A binder to this site on an Rrf2 family protein from the Terrabacteria group has to satisfy mixed chemistry: hydrophobic side chains on helices, a neighboring loop that offers polar backbone groups, and a helical stretch bearing acidic residues.

Target sequence: MKYSTKLSDALHILAFLSMGAGQRITSAKIAESVKTNPAYIRQLMAALKSAGIITSSQGQANAELTRQPGEITVLDVYRAIEGNKPLLHWDIDTNPECGVGIYVQLSIADFYQEIQRAAEQKMQTITLQDIIDRYGKKLDELEQKSK

Starting nanobody sequence: EVQLVESGGGLVQAGGSLRLFCAASGFDFSVFHFAWLRQAPGKRREWVADIGFFGYTNYADSVKDRFTISRDNAKNTVSLQMNSLKPEDTAIYFCARVRVLPPNREALVNDPDDYWGQGTQVTVSS

Predicted starting complex, target first:
């Protein structure tokens, strides 16, 4: 099973947009940074636009955030790119003739939902501004080590 | 250490041209934006132009179409080509390193954490 990287890639896009107001950041430039193709980056940007997180004009490299980075949560981005898909999946196709197996899967599903809610609560507390601030701290640390 | 060193200033007649240079060292040049700021005698510093880490440029209205900012990531330099110079362009010009470009560019002149060199004097005579 392969875990999605869409959330990480979407946050990467948003970080680039937030760091340069009035900069024309193309999907090709972002794709180089993510090491992926521009069509995939455009798909993520379309999802972010559909969710109201960014605006852009057709055929122009002019995407901008619709609000301050401190007003965009990781949960907002997660919902925009994954919708209602959970982080963890359980097996819903077990043998319906086994009553113990049915109740075991229902029990597992209950705990997976608890994990999902906890993850979403945490995502709600982390903003794009927090990510940009941490980026700045990491740059400061690198400059201090090079002294 | 982080250093920005401006050069290329001088005395020039109105209508003339100058090219300023900013040599950068001590940090990863490629991940920063850069700006030129200027300060005329008795006036506050003002933003002149900036260039993003992907190379896109923005200009103050007073210099648009006369000045061109550029960067060379291989040489770690920022340049400002100044054409059609006017006496009101007389100022000390400063190179600044910028992590985040704000929507209001005038905010750049008040951030003490941006690195600035000593500046280079440009004097435009009439």
């Amino acid at each position: 099973m392969k875990y999605s990287t869409k959330l990480s890639d979407a946050l990467h896009i948003l970080a680039f947009l937030s760091m340069g107001a009035g900069q024309r950041i193309t999907s090709a430039k972002i794709a180089e940074s993510v090491k992926t193709n521009p069509a995939y980056i455009r798909q993520l940007m379309a999802a972010l636009k559909s969710a109201g997180i960014i605006t852009s004009s057709q055929g122009q490299a002019n995407a901008e955030l619709t609000r301050q980075p401190g007003e965009i949560t990781v949960l907002d981005v997660y919902r925009a790119i994954e919708g209602n898909k959970p982080l963890l999946h359980w097996d819903i196709d077990t043998n319906p003739e086994c009553g113990v197996g049915i109740y075991v899967q229902l029990s597992i599903a209950d705990f997976y939902q608890e994990i999902q809610r906890a993850a979403e609560q945490k995502m709600q507390t982390i903003t794009l501004q927090d990510i940009i601030d941490r980026y700045g701290k990491k740059l400061d640390e690198l400059e201090q080590k090079s002294k | 250490e982080v250093q920005l060193v401006e050069s290329g200033g001088g005395l020039v007649q109105a209508g003339g041209s100058l090219r300023l240079f900013c040599a950068a060292s001590g940090f990863d040049f490629s991940v920063f934006h850069f700006a030129w700021l200027r300060q005329a005698p008795g006036k506050r510093r003002e933003w002149v132009a900036d260039i993003g880490f992907f190379g896109y440029t923005n200009y103050a209205d007073s210099v648009k179409d006369r000045f061109t900012i550029s960067r060379d990531n291989a040489k770690n330099t920022v340049s400002l080509q100044m054409n059609s110079l006017k006496p009101e362009d007389t100022a000390i010009y400063f190179c600044a390193r910028v992590r985040v470009l704000p929507p209001n560019r005038e905010a750049l002149v008040n951030d003490p954490d941006d690195y600035w060199g000593q500046g280079t004097q440009v004097t435009v005579s009439s």

Numbering is sequential along each chain and follows no antibody scheme. Initially, the nanobody's CDR2 lay against target residues between F16 and K29, while CDR1 and CDR3 spanned the target's M19 region and the helix carrying L139, D140 and E143. All structures and binding changes were computed, reflecting how a predictive model rated each variant's interface, and none was measured.

## Design 1: V31L and V100A

V31L enlarged a CDR1 valine that grazed target Y135 and L139, while V100A shortened a CDR3 valine resting on target M19. The pair appeared to leave predicted affinity far lower, and the starting design was retained. No reliable pose emerged. Lost packing against M19 is a plausible cause, but the mutations were not separated.

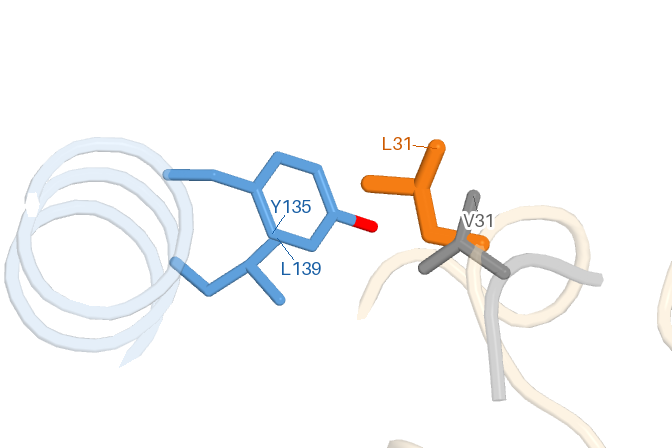
V31L beside target Y135 and L139, with the old side chain gray, the new one orange and target residues blue. Dashes in these pictures mark polar contacts in a single prediction; a bond that most other predictions lack is treated as absent in the text.

## Design 2: Y56N

Y56N replaced a CDR2 tyrosine that lay along target G22, Q23 and R24, its backbone hydrogen-bonded to Q23. The mutation had a roughly neutral influence on predicted binding and was not kept. Asparagine still touched Q23 and hydrogen-bonded to the backbone of Q23 and R24, while binder D50 gained a bond to Q23. These polar contacts may have offset the lost ring.

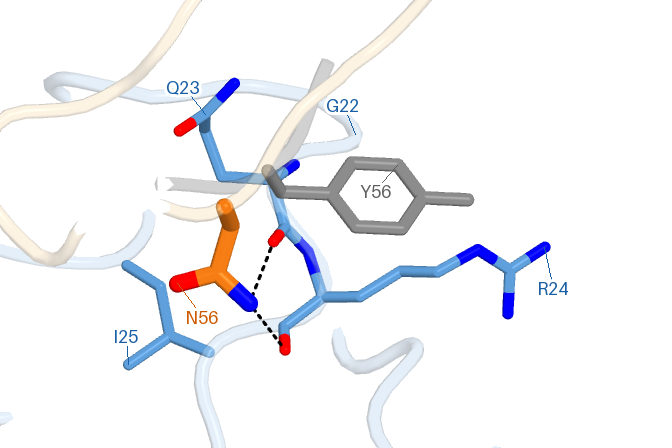
Y56N with target G22, Q23, R24 and I25.

## Design 3: F32Y

F32Y added a hydroxyl to a CDR1 ring that leaned on target L139. Placed in the starting design, it shifted predicted binding favorably and was carried forward. The tyrosine hydrogen-bonded to target E143, and binder R99 gained contact with L139. The hydroxyl probably suited this boundary between hydrophobic and acidic surface by giving the carboxylate a donor.

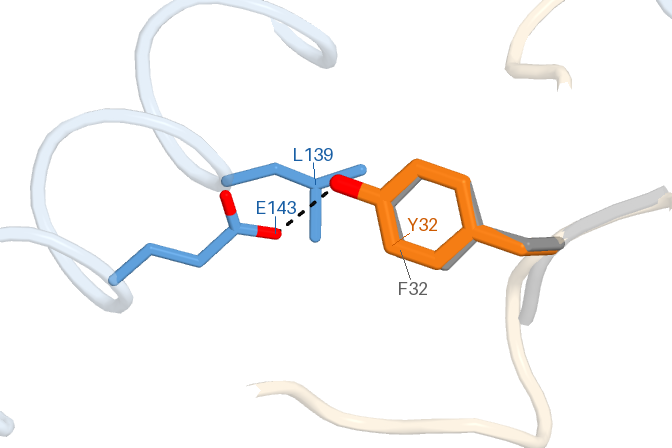
F32Y near target L139 and E143.

## Design 4: F53W

F53W enlarged the CDR2 ring that sat against target F16 and M19. Versus the best design so far, this variant was predicted to bind better, and it was adopted. Tryptophan touched the same residues, while binder V31 lost packing with target L139 and binder F54 with target I25. The contacts alone do not explain the gain, though the broader indole may have covered the hydrophobic patch more fully.

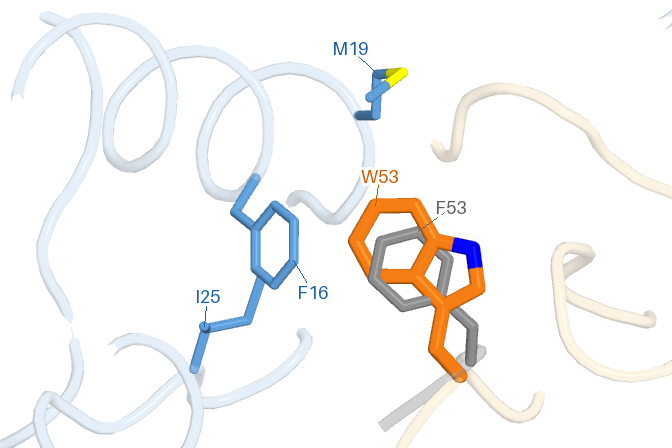
F53W beside target F16, M19 and I25.

## Design 5: R99I

R99I removed a CDR3 arginine that lay over target G136 and L139 and formed a salt bridge with D140. The prediction was a far poorer binder than the best design so far, and the mutation was dropped. The complex could not be placed with confidence. Presumably a short, branched hydrocarbon could replace neither arginine's reach nor its charge.

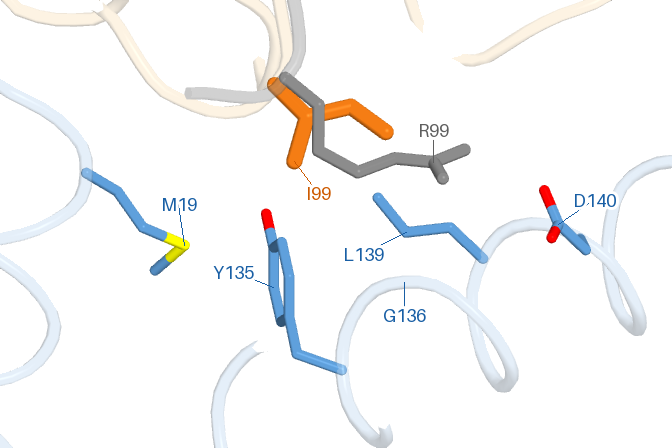
R99I laid onto the earlier design's pose, with target M19, Y135, G136, L139 and D140.

## Design 6: Y56F

Y56F took the hydroxyl off the tyrosine lying along target G22, Q23 and R24. This seemed to leave computed affinity about where it was, so tyrosine stayed. Phenylalanine preserved both the packing and the backbone hydrogen bond to Q23, suggesting that the hydroxyl contributed little.

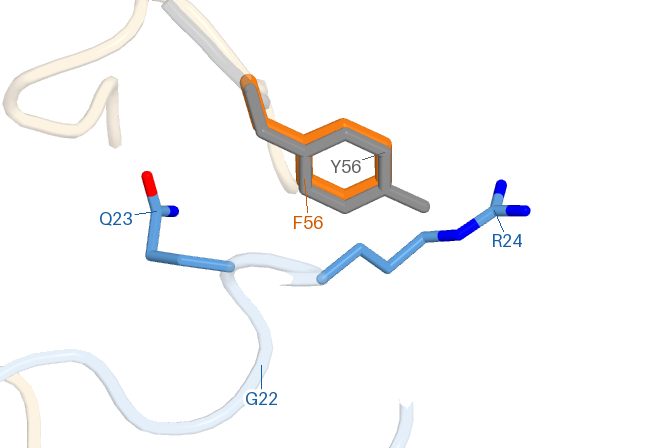
Y56F with target G22, Q23 and R24.

## Design 7: V31L and T57A

V31L lengthened the valine at the fringe of target Y135 and L139, and T57A trimmed a CDR2 threonine with no persistent target contact. Together they favored predicted binding, and both were carried forward. Leucine brushed Y135, L139 and now L142, alanine made no steady contact, and binder F54 regained target I25. Neither mutation can be credited alone. Leucine's acceptability here does cast suspicion on V100A in design 1, although the backgrounds differed.

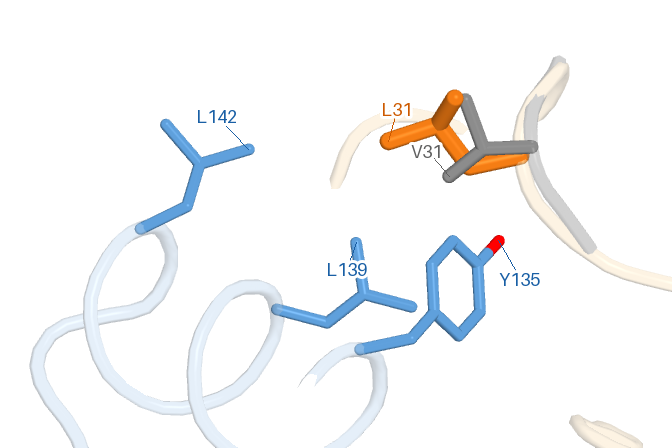
V31L near target Y135, L139 and L142.

## Design 8: F54K and Y115W

F54K put a charge in place of the CDR2 ring contacting target F16, I25 and K29, while Y115W altered a CDR3 residue with no steady target partner. In the best design so far, they shifted predicted binding sharply for the worse and were discarded. There was no trustworthy pose. Lysine would seem ill suited to hydrophobic surface beside the positive K29, but Y115W may also have contributed.

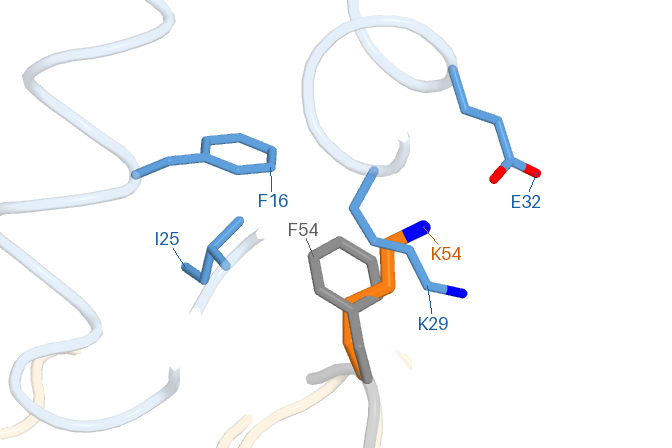
F54K laid onto the earlier design's pose, with target F16, I25, K29 and E32.

## Design 9: Y56F

Y56F returned in a background where the tyrosine hydrogen-bonded to target R24, besides touching Q23 and R24 and bonding to Q23 through its backbone. The variant was predicted to bind about as well as the best design so far and was not adopted. Phenylalanine lost the R24 bond, kept the backbone bond and covered target G22 through R24. Again the hydroxyl looked dispensable.

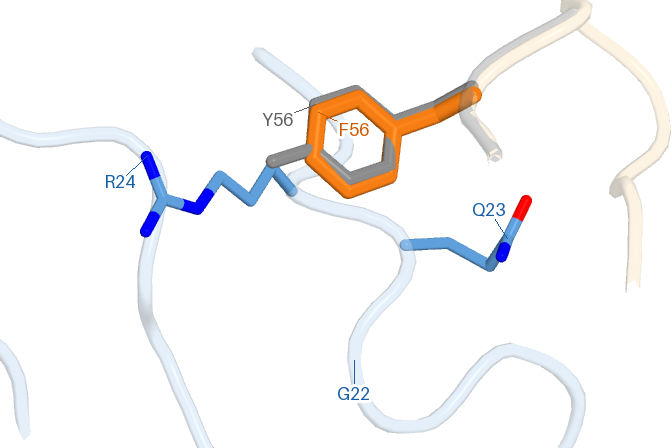
Y56F alongside target G22, Q23 and R24.

## Design 10: I51W and Y56H

I51W enlarged a CDR2 residue that only skimmed target Q23, and Y56H changed the ring against target Q23 and R24. The result was expected to be a far poorer binder, and neither mutation was kept. No dependable pose was found. Since position 56 had tolerated asparagine and phenylalanine, tryptophan distorting CDR2 is the likelier explanation, though it was not tested alone.

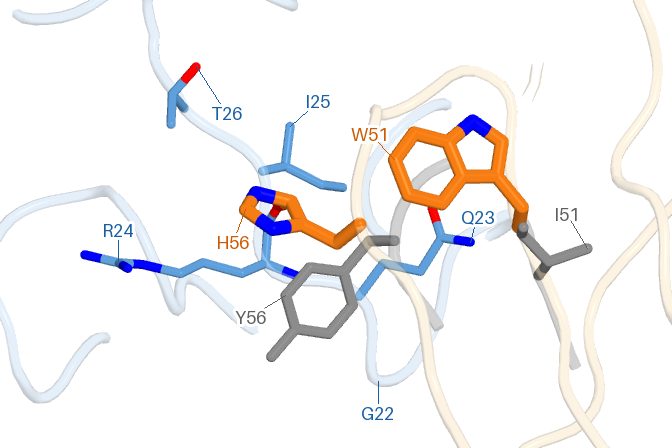
Y56H and I51W with target G22, Q23, R24, I25 and T26.

## Design 11: Y32I and W53N

Y32I removed the tyrosine touching target L139 and bonding to E143, while W53N removed the indole that now covered target F16, M19 and I25. They appeared to leave modelled affinity far lower and were rejected. The binding geometry was uncertain. Losing aromatic cover on both sides of the site probably hurt, in unknown proportions.

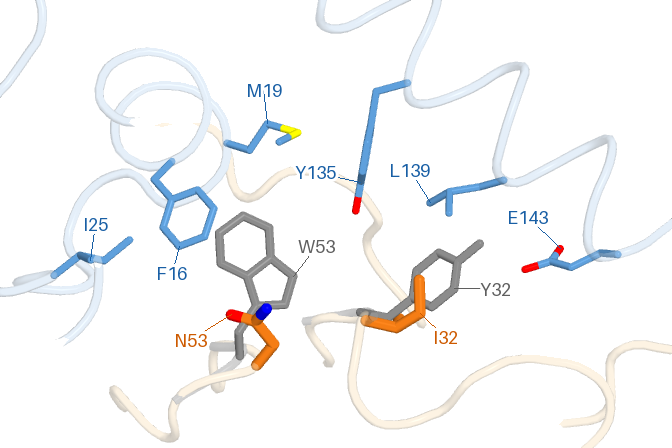
W53N and Y32I laid onto the earlier design's pose, with target F16, M19, I25, Y135, L139 and E143.

## Design 12: R105T

R105T shortened the CDR3 arginine that hydrogen-bonded to the backbone of target A21. The mutation strongly disfavored predicted binding, so arginine stayed. Threonine made no lasting contact, and binder W53 and F54 both lost target I25, although binder D50 gained a bond to target Q23. Threonine was probably too short to hold the loop, with consequences for the adjoining packing.

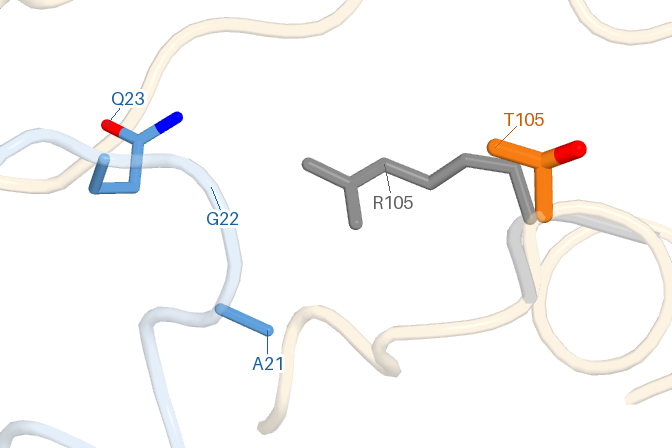
R105T near target A21, G22 and Q23.

## Design 13: H33A

H33A removed the CDR1 imidazole that hydrogen-bonded to the backbone of target M19. Placed in the best design so far, it shifted computed binding very unfavorably and was set aside. Alanine had no stable target contact. Binder W53 lost target F16 and I25, and binder F54 also lost I25, while new contacts joined W53 to target G20 and binder L31 to target L139. The histidine may therefore have helped keep the aromatic rings in register.

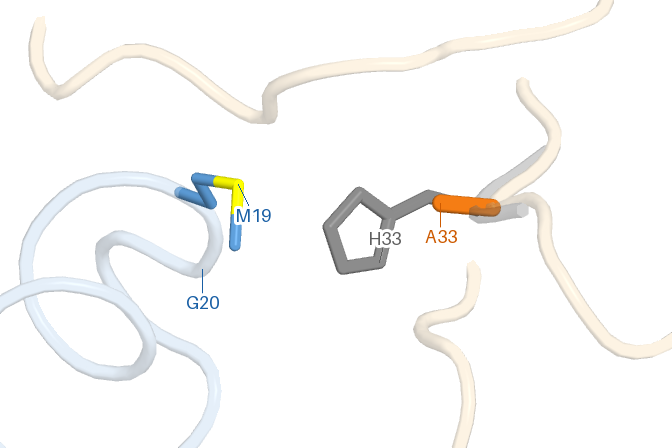
H33A beside target M19 and G20.

## Design 14: H33A and W53F

H33A again removed the bond to target M19, this time with W53F shrinking the ring over target F16, M19 and I25. Versus the best design so far, the pair was predicted to bind far worse and was dropped. Neither new residue held a steady contact. Phenylalanine had reached this patch when binder H33 was present, which fits a positioning role for the histidine.

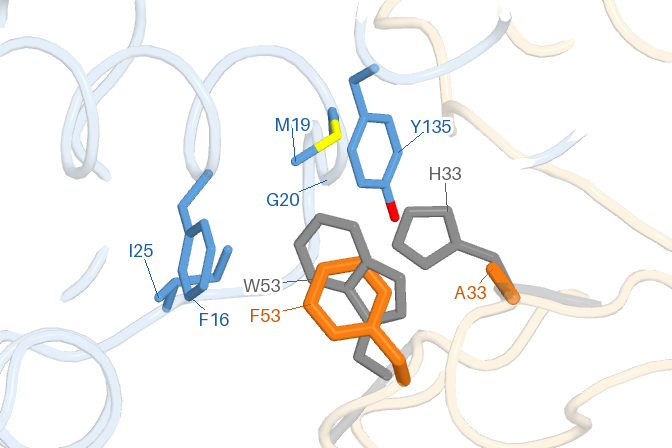
W53F and H33A with target F16, M19, G20, I25 and Y135.

## Design 15: F54I

F54I exchanged the ring against target F16, I25 and K29 for a branched aliphatic group. The model indicated a far poorer binder, and phenylalanine was retained. Isoleucine kept I25 and K29 but missed F16, and binder W53 lost I25. Hydrophobicity alone was apparently insufficient without the ring's reach and flat face.

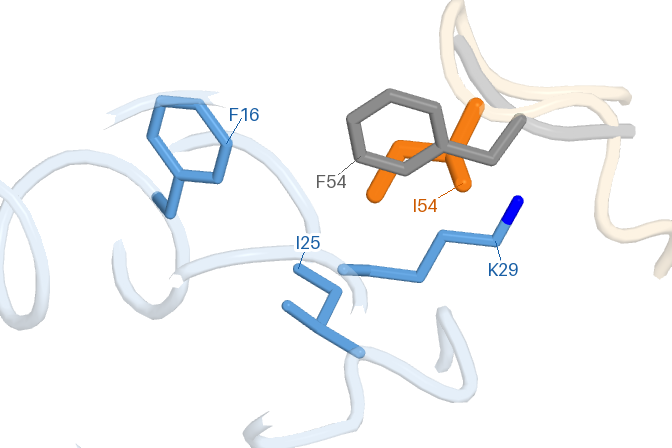
F54I near target F16, I25 and K29.

## Design 16: G52N

G52N added a side chain to the CDR2 glycine whose backbone hydrogen-bonded to target Q23. It seemed to leave predicted affinity far lower and was not kept. Asparagine touched Q23 without that bond, binder Y56 lost its bonds to target Q23 and R24, and binder W53 lost target I25. New contacts from binder L31 to target Y135 and L139, and from binder D50 to Q23, did not compensate. The added bulk probably prevented CDR2 from approaching the loop closely.

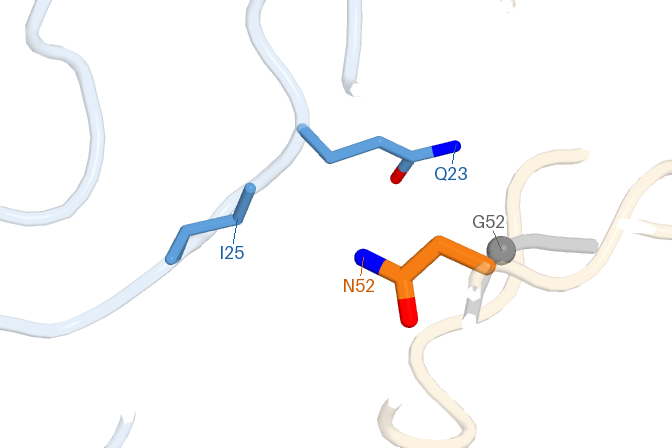
G52N beside target Q23 and I25.

## What the target wants

The best overall was design 7, carrying V31L, F32Y, F53W and T57A. Its interface was modelled with confidence, and it was predicted to bind far better than the start.

Final sequence: EVQLVESGGGLVQAGGSLRLFCAASGFDFSLYHFAWLRQAPGKRREWVADIGWFGYANYADSVKDRFTISRDNAKNTVSLQMNSLKPEDTAIYFCARVRVLPPNREALVNDPDDYWGQGTQVTVSS

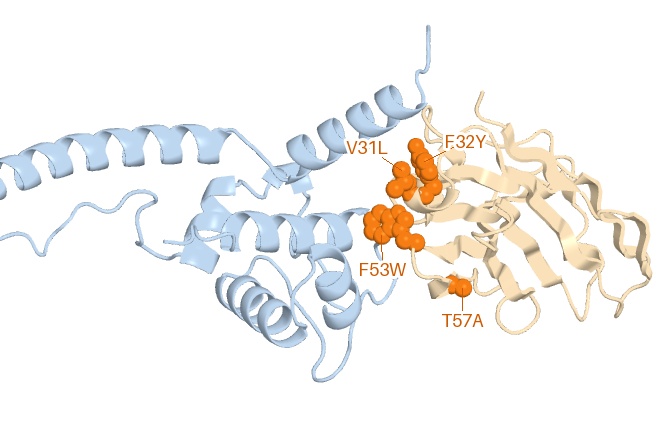
The final complex, with the target pale blue, the binder pale orange and side chains that differ from the start as orange spheres.

The predictions favor large aromatics at binder positions 53 and 54, tryptophan and phenylalanine respectively, over the target's F16, M19 and I25 patch. Along the acidic helix, they favor binder Y32 donating a hydrogen bond to target E143 and binder R99 pairing with target D140. Binder R97 also paired with E143 but was never varied.

Around the target loop, the models favor hydrogen bonds involving backbone: binder H33 to target M19, binder R105 to target A21, and binder G52 to target Q23. Binder L101 added backbone bonds but went untested. Position 56 accepted tyrosine, phenylalanine or asparagine, and binder L31 and A57 were favored only as a pair.

The predictions argue against adding bulk at binder position 52, shortening 33 or 105, or putting isoleucine at 54 or 99. Alanine at 100, tryptophan at 51 and lysine at 54 also look unwise, though each was seen only alongside another mutation.